Designing a minibinder against the Palleronia aestuarii head-tail adaptor

The target was the head-tail adaptor from Palleronia aestuarii, or possibly one domain of it.

Target sequence: MKNVRLTRPLILERADRLPDGAGGFSETWEALGVLWADVAPRAGRQMAAPVATVSQMSYRIMVRGAPQSSPQRPVPGQRFRDGARVFHIRAVTEAAPLAHFLICFCDEEVAA

The site lay mostly on strands, where the target presented nonpolar Pro9, Ile11, Val34 and Trp36 along with charged Glu30, Arg64, Arg81 and Asp82. It also included a target loop running from Asn3 to Leu6.

The starting binder had 71 residues and three helices: QSEEEAYDAMMEAMDKLYARFKEKYGKQEAIEKAMEFFYKVMEKAEAKGLEEQEEQYEFMAKEIDEFLKNQ

Modelled complex:
Amino acid sequence: MKNVRLTRPLILERADRLPDGAGGFSETWEALGVLWADVAPRAGRQMAAPVATVSQMSYRIMVRGAPQSSPQRPVPGQRFRDGARVFHIRAVTEAAPLAHFLICFCDEEVAA
Amino acid sequence: QSEEEAYDAMMEAMDKLYARFKEKYGKQEAIEKAMEFFYKVMEKAEAKGLEEQEEQYEFMAKEIDEFLKNQ
């Protein structure tokens, strides 16, 4: 991927844990905002799509770099959402030094 | 105007849109309404043949600002 195109809007969400009144917690998701992203399947195969060896659960989602103090900087444990599609963020790294981007390594949630 | 400046201008316009929708619809519904708005503007940009990211960001910012002025 030579050119990053941040043209797909995704909702960034964080988990909130609320007491459920029974000694446990329920989990809800709070929207933090919308980020413009480049969504690509995880690299690591010679043929990304036609041999069905590309994991449909793994993605690289690139967004513009943000200061660590930014409330909309993605961190592991958050998720991206696009309608019914949910991408859980497992790791975040900075793209070195030419691009000023964050690479979010995500797993897509399979709808039950 | 640089692509970075256009992106920042778009994000500032988006914040204004969110503030307006949050007061009207509540926080969660405001995000969904904003997404719907963004996709409609993206369709317009495609129809106009705007291919460069800077042009798309500038167009989005302009469309948001015009929407807010017409309220």
């Amino acid at each position: 991927m030579k050119n990053v195109r941040l043209t797909r809007p995704l909702i960034l969400e964080r988990a909130d844990r609320l007491p459920d009144g029974a000694g446990g917690f329920s989990e809800t998701w709070e929207a933090l905002g919308v980020l413009w992203a480049d969504v690509a399947p995880r690299a690591g195969r010679q043929m990304a799509a036609p041999v069905a060896t590309v994991s449909q659960m793994s993605y690289r989602i690139m967004v513009r770099g943000a200061p660590q103090s930014s409330p909309q900087r993605p961190v592991p444990g958050q998720r991206f959402r696009d309608g019914a599609r949910v991408f859980h963020i497992r790791a975040v790294t900075e793209a070195a030094p030419l691009a000023h981007f964050l690479i979010c390594f995500c797993d897509e949630e399979v709808a039950a | 105007q640089s692509e970075e400046e256009a992106y920042d201008a778009m994000m500032e316009a988006m914040d204004k849109l969110y503030a307006r929708f949050k007061e009207k619809y509540g926080k969660q519904e405001a995000i969904e309404k904003a997404m719907e708005f963004f996709y409609k503007v993206m369709e317009k940009a495609e129809a106009k043949g705007l291919e460069e990211q800077e042009e798309q960001y500038e167009f989005m910012a302009k469309e948001i600002d015009e929407f807010l002025k017409n309220q």

All structures and binding effects here were computed, and none was tested experimentally. Each design was made from the working design, meaning the best one so far.

1. M42I changed a helix 2 methionine that rested on target Pro9 and Trp36, and Q56F changed a helix 3 glutamine that grazed target Arg5 and Thr7. Owing to these edits, the modelled complex strengthened, and this became the working design. Binder Ile42 kept the Pro9 contact, while Phe56 lay against target Thr7 and Trp36. The added ring plausibly buried more nonpolar surface, though neither edit was tried alone.

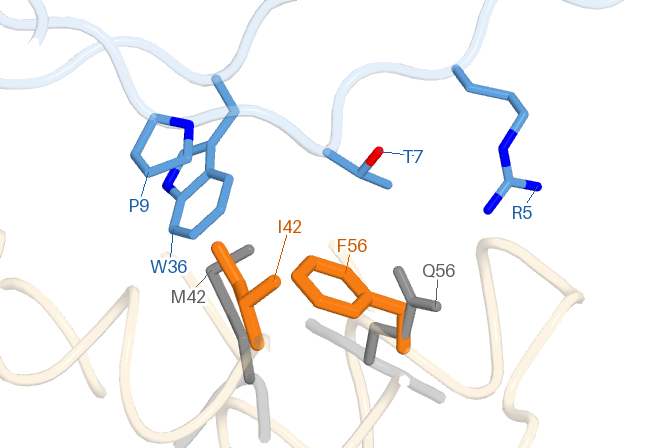
M42I and Q56F beside target Arg5, Thr7, Pro9 and Trp36, with old side chains gray, new ones orange and target residues blue. The close-ups each come from a single predicted structure, whose polar contacts are dashed; some don't hold up in repeat predictions, and the text doesn't count them.

2. E4D shortened a helix 1 glutamate that just reached target Arg64, and E58S replaced a helix 3 glutamate with no lasting contact. With both considered, binding was expected to stay level, so neither was kept. Binder Asp4 formed a salt bridge with target Arg64, and Ser58 found no partner. Binder Asp8 already paired with that arginine, so another bridge may have added little.

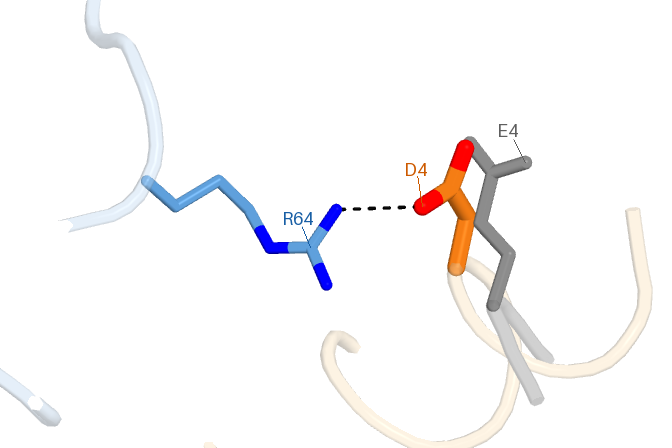
E4D beside target Arg64.

3. Y7F and M14F altered helix 1 residues that touched target Arg64 and Trp36, respectively. Under this variant, the predicted interaction was essentially unaffected, and the working design stood. Binder Phe7 contacted target Leu6, Trp36 and Arg64, while Phe14 lay on target Val34. The rings seemed to redistribute packing without improving the fit.

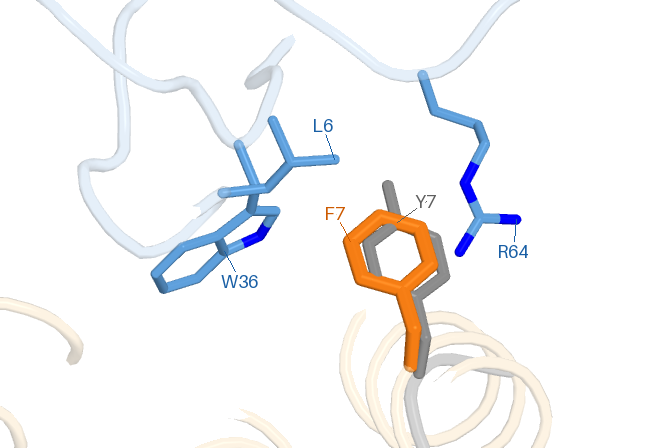
Y7F with target Leu6, Trp36 and Arg64.

4. F38R replaced a helix 2 ring covering target Pro9, Val34 and Trp36, while F56Y added a hydroxyl to the ring on target Thr7 and Trp36. The predicted change in binding was a large decrease, and the edits were dropped. The binder could no longer be placed reliably, leaving no contacts to interpret. Burying a charge in a nonpolar patch was the likeliest problem, although the hydroxyl may have contributed.

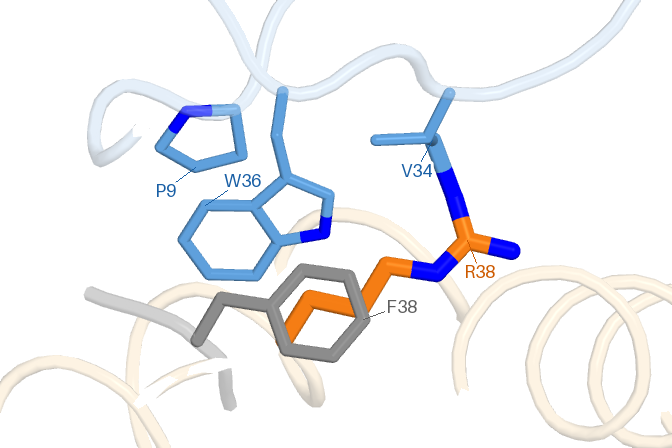
F38R with target Pro9, Val34 and Trp36.

5. Y7L and D8N changed two partners of target Arg64, while F38H and F56L changed two rings on target Trp36. Introducing all four sharply lowered predicted affinity, and none was retained. No dependable binding orientation emerged. Losing a salt bridge, putting polar histidine on the nonpolar patch and shrinking position 56 could each have hurt.

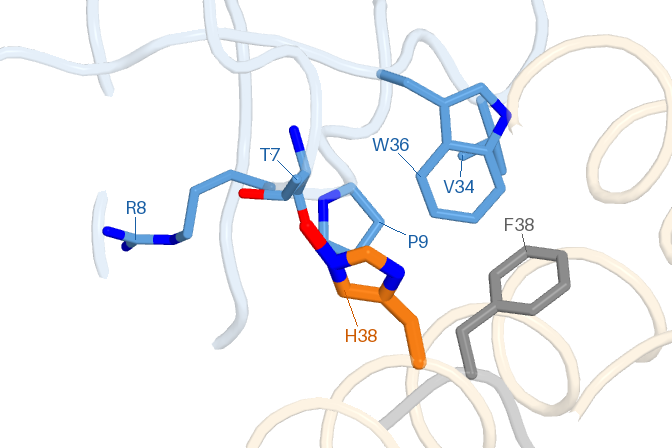
F38H with target Thr7, Arg8, Pro9, Val34 and Trp36.

6. M35E replaced a helix 2 methionine lying on target Pro9, Ile11 and Val34. E51R reversed the charge of a loop residue whose backbone hydrogen-bonded to target Arg5. Owing to the pair, the modelled complex weakened greatly, and both were discarded. The binder's placement became uncertain. Glutamate probably suited the nonpolar surface poorly, and the new arginine may have repelled target Arg5.

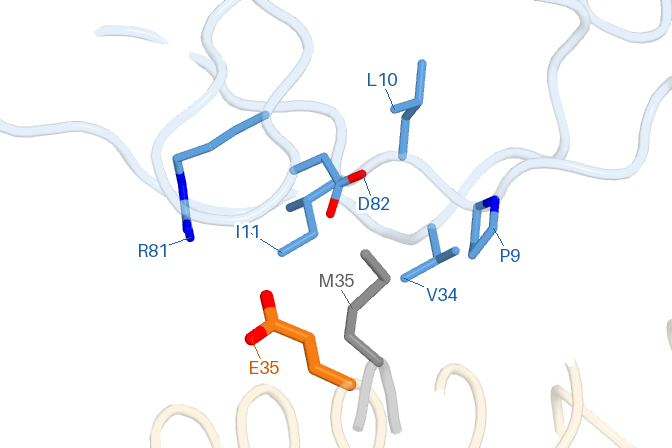
M35E, overlaid on the earlier design's pose, near target Pro9, Ile11, Val34 and Asp82.

7. Y39W replaced a helix 2 tyrosine that touched target Pro9 and hydrogen-bonded to target Asp82. Y57I replaced a helix 3 tyrosine bonded to the backbone of target Leu6. With both in place, binding was expected to decrease, so the working design stayed. Binder Trp39 leaned on target Arg8 and Pro9, while Ile57 made no consistent contact. The two lost hydrogen bonds probably outweighed the new packing.

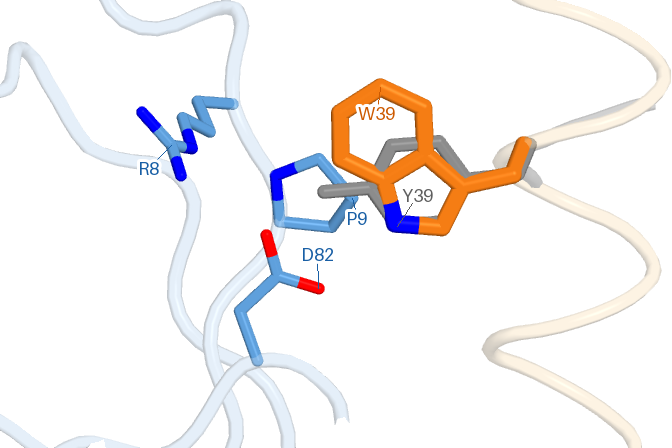
Y39W with target Arg8, Pro9 and Asp82.

8. E32R reversed a helix 2 charge paired with target Arg81, and M60L changed a helix 3 contact with target Trp36. Under these edits, the computed interaction hardly moved, and neither was adopted. Binder Arg32 had no stable partner, whereas Leu60 still met target Trp36. The salt bridge appeared dispensable, though a bridge gained between binder Lys27 and target Glu30 may have compensated.

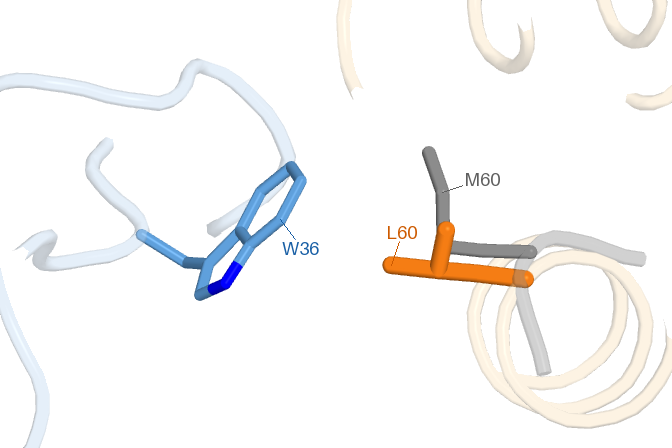
M60L beside target Trp36.

9. Y7D replaced the tyrosine against target Arg64, and M35V shortened the methionine spanning target Pro9, Ile11 and Val34. The predicted change in binding was negligible, leaving the working design in place. Binder Asp7 formed a salt bridge with target Arg64, and Val35 reached only target Ile11. Charge pairing apparently could stand in for packing at position 7, while position 35 tolerated a smaller nonpolar residue.

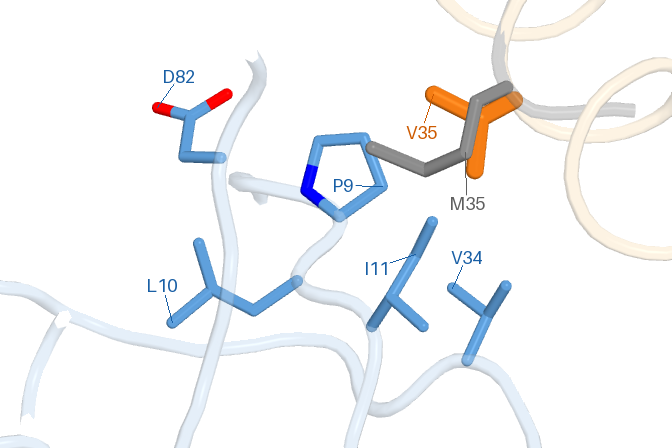
M35V near target Pro9, Leu10, Ile11 and Val34.

10. M14Q replaced a methionine on target Trp36. Q53N shortened a helix 3 glutamine that touched target Arg5 and Thr7 and bonded to the Leu6 backbone. Introducing them raised predicted affinity, and both were carried forward. Binder Gln14 hydrogen-bonded to target Trp36 and the Val34 backbone, and binder Asn53 to target Arg5 and the Val4 backbone. Amides both donate and accept hydrogen bonds, which probably suited these polar groups, but the credit could not be divided.

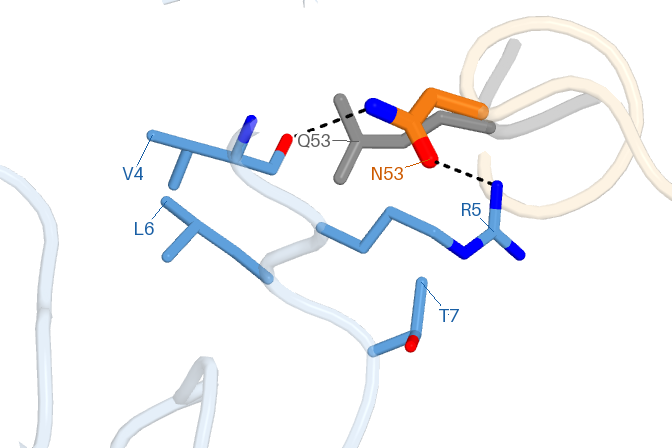
Q53N with target Val4, Arg5, Leu6 and Thr7.

11. N53F removed the amide bonded to target Val4 and Arg5, and F56L removed the ring on target Thr7 and Trp36. Owing to these edits, the modelled complex weakened, and they were set aside. Binder Phe53 only rested against target Arg5, and Leu56 only against target Thr7. Lost hydrogen bonds, lost aromatic packing or both could explain the decline.

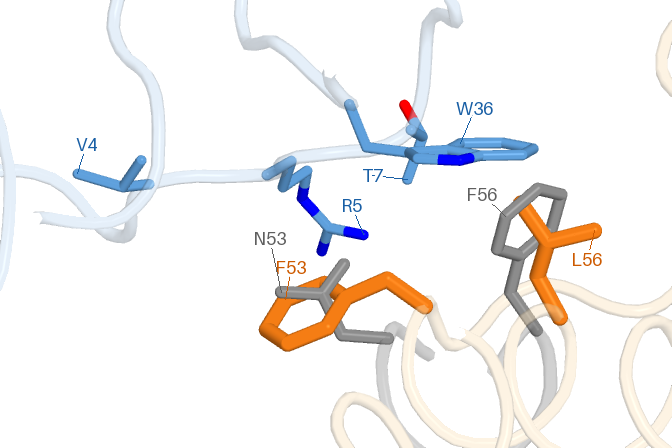
N53F and F56L with target Val4, Arg5, Thr7 and Trp36.

12. In helix 2, Q28L replaced a glutamine bonded to the backbone of target Ala31, and E32N neutralized the partner of target Arg81. Once both were included, binding was expected to remain about level, and neither was kept. Binder Leu28 had no regular contact, and Asn32 merely brushed target Ile11 and Arg81. The original polar contacts probably contributed little, perhaps because water competed for them.

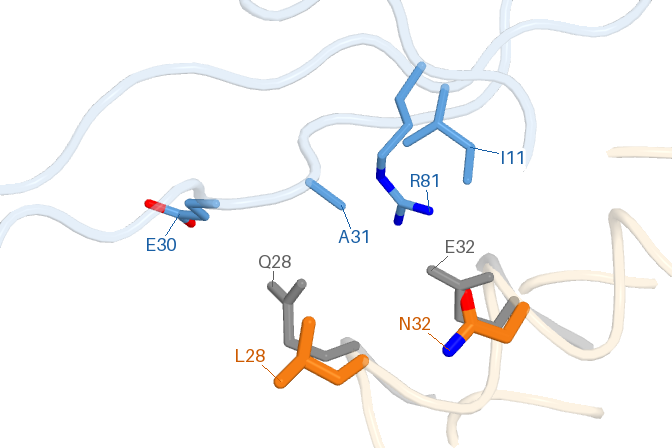
E32N and Q28L with target Ile11, Glu30, Ala31 and Arg81.

13. E32F also replaced the partner of target Arg81, while Y39F removed the hydroxyl bonded to target Asp82. Under this variant, the predicted interaction was much the same, so the working design remained. Binder Phe32 settled on target Ile11 and Ala31, and Phe39 stayed on target Pro9. Either the new packing offset the polar losses, or those contacts were worth little.

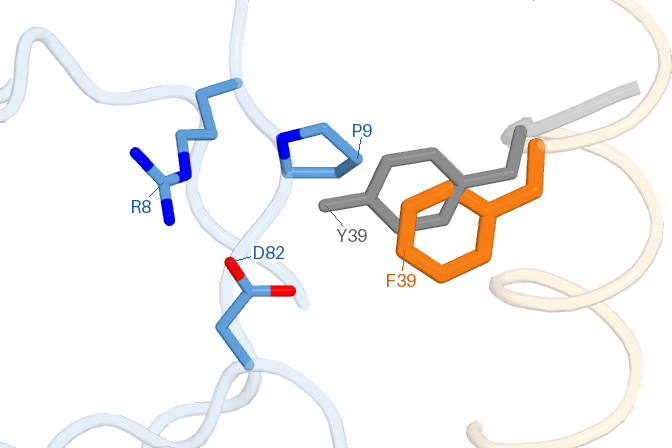
Y39F with target Arg8, Pro9 and Asp82.

14. E4F replaced a glutamate that by now formed a salt bridge with target Arg64, and Y7T shrank a tyrosine touching target Leu6 and Arg64. The computed effect on binding was a decrease, and both were dropped. Binder Phe4 reached target Phe101, while Thr7 retained only target Arg64. Binder Asn53 also lost its hydrogen bond to target Arg5. The new ring contact probably could not repay these losses.

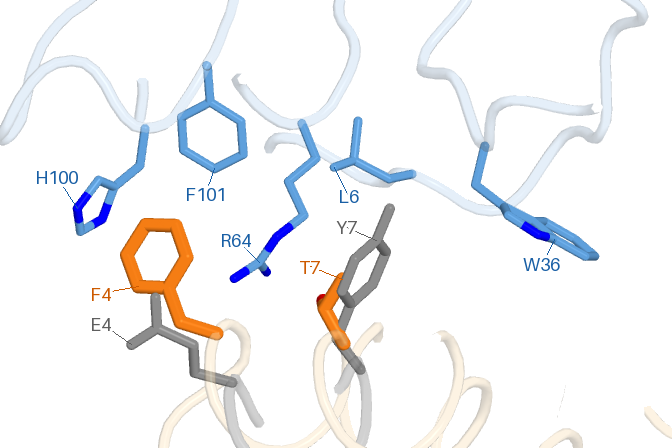
E4F and Y7T with target Leu6, Trp36, Arg64, His100 and Phe101.

15. F38I changed the ring over target Pro9, Val34 and Trp36, and E51L changed the loop residue bonded to target Arg5. Introducing the pair lowered predicted affinity, so it was not retained. Binder Ile38 kept target Pro9 and Trp36 but missed Val34. Binder Leu51 only skimmed target Arg5 and Thr7, and binder Asn53 lost its hold on target Val4 and Arg5. Disruption at that loop may have mattered as much as losing the ring.

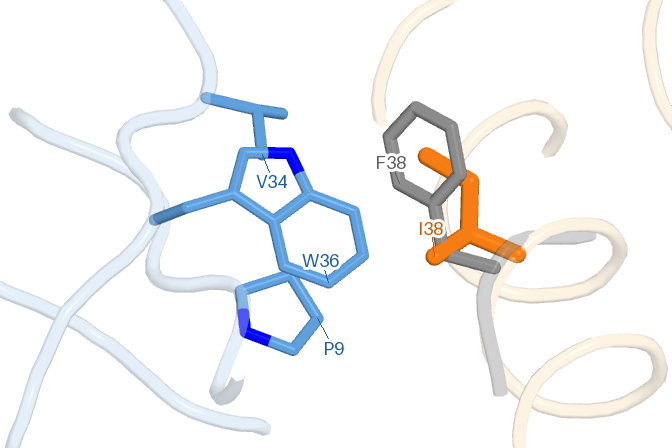
F38I with target Pro9, Val34 and Trp36.

16. M11Q changed a helix 1 residue grazing target Trp36, and A34L enlarged a helix 2 alanine with no persistent contact. Y39K replaced the tyrosine on target Pro9 and Asp82, and N53K the asparagine on target Val4 and Arg5. Owing to these four edits, the modelled complex strengthened, and this became the working design. Binder Leu34 met target Val34, Lys39 formed a salt bridge with target Asp82, and Lys53 hydrogen-bonded to target Asn3 and the Val4 backbone. Binder Gln11 remained a marginal contact. Added packing, charge pairing and lysine's longer reach were all plausible contributors.

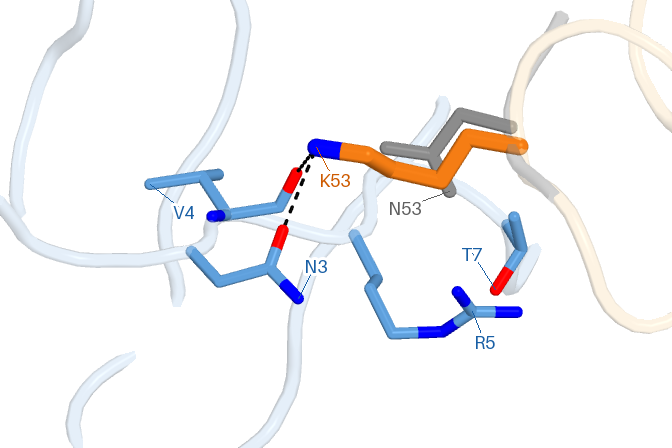
N53K with target Asn3, Val4, Arg5 and Thr7.

17. Q11M restored methionine where glutamine had brushed target Trp36, and F38L replaced the ring on target Pro9, Val34 and Trp36. With both considered, binding was expected to stay level, and the working design was unchanged. Binder Met11 packed against target Trp36, while Leu38 held target Pro9 and Trp36. Position 38 apparently needed nonpolar bulk more than aromaticity, although the methionine may have masked a loss.

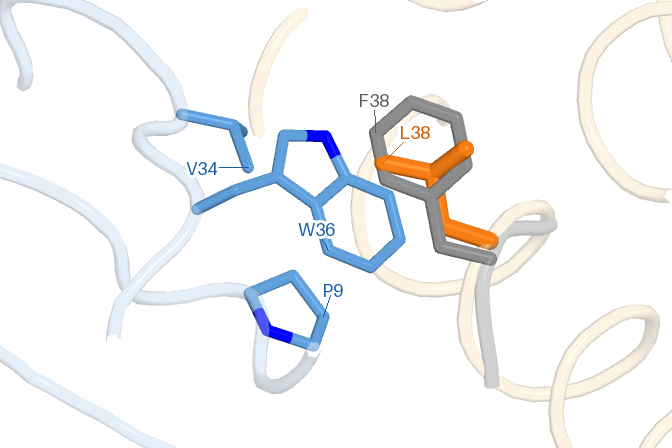
F38L with target Pro9, Val34 and Trp36.

The best design overall was design 16, which carried M11Q, M14Q, A34L, Y39K, M42I, Q53K and Q56F and was predicted to bind far better than the start.

Final sequence: QSEEEAYDAMQEAQDKLYARFKEKYGKQEAIEKLMEFFKKVIEKAEAKGLEEKEEFYEFMAKEIDEFLKNQ

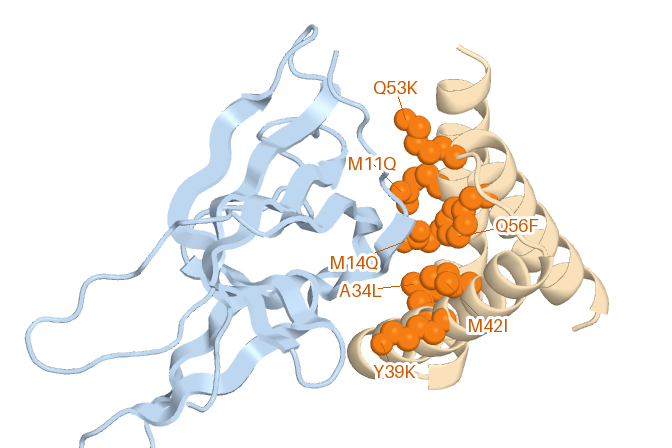
The final complex, with the target pale blue, the binder pale orange and side chains that differ from the start as orange spheres.

The predictions favored a nonpolar center over target Pro9, Ile11, Val34 and Trp36, supplied by binder Met10, Ile31, Leu34, Met35, Phe38, Ile42, Phe56 and Met60. Valine at 35 and leucine at 38 or 60 were tolerated, while every design that replaced Phe56 fared worse. Because edits always came in groups, these preferences remained inferences.

Around that center, the predictions favored hydrogen bonds to the target's backbone, from glutamine at binder position 14, asparagine or lysine at 53, and tyrosine at 57. They also favored keeping binder Glu51 beside target Arg5, acids at 4 and 8 near target Arg64, and lysine at 39 opposite target Asp82. Binder positions 28 and 32 were permissive. The changes to avoid were charged or polar side chains at binder positions 35 and 38, and nonpolar replacements at 51, 53 and 57 that gave up hydrogen bonds to the target's loop.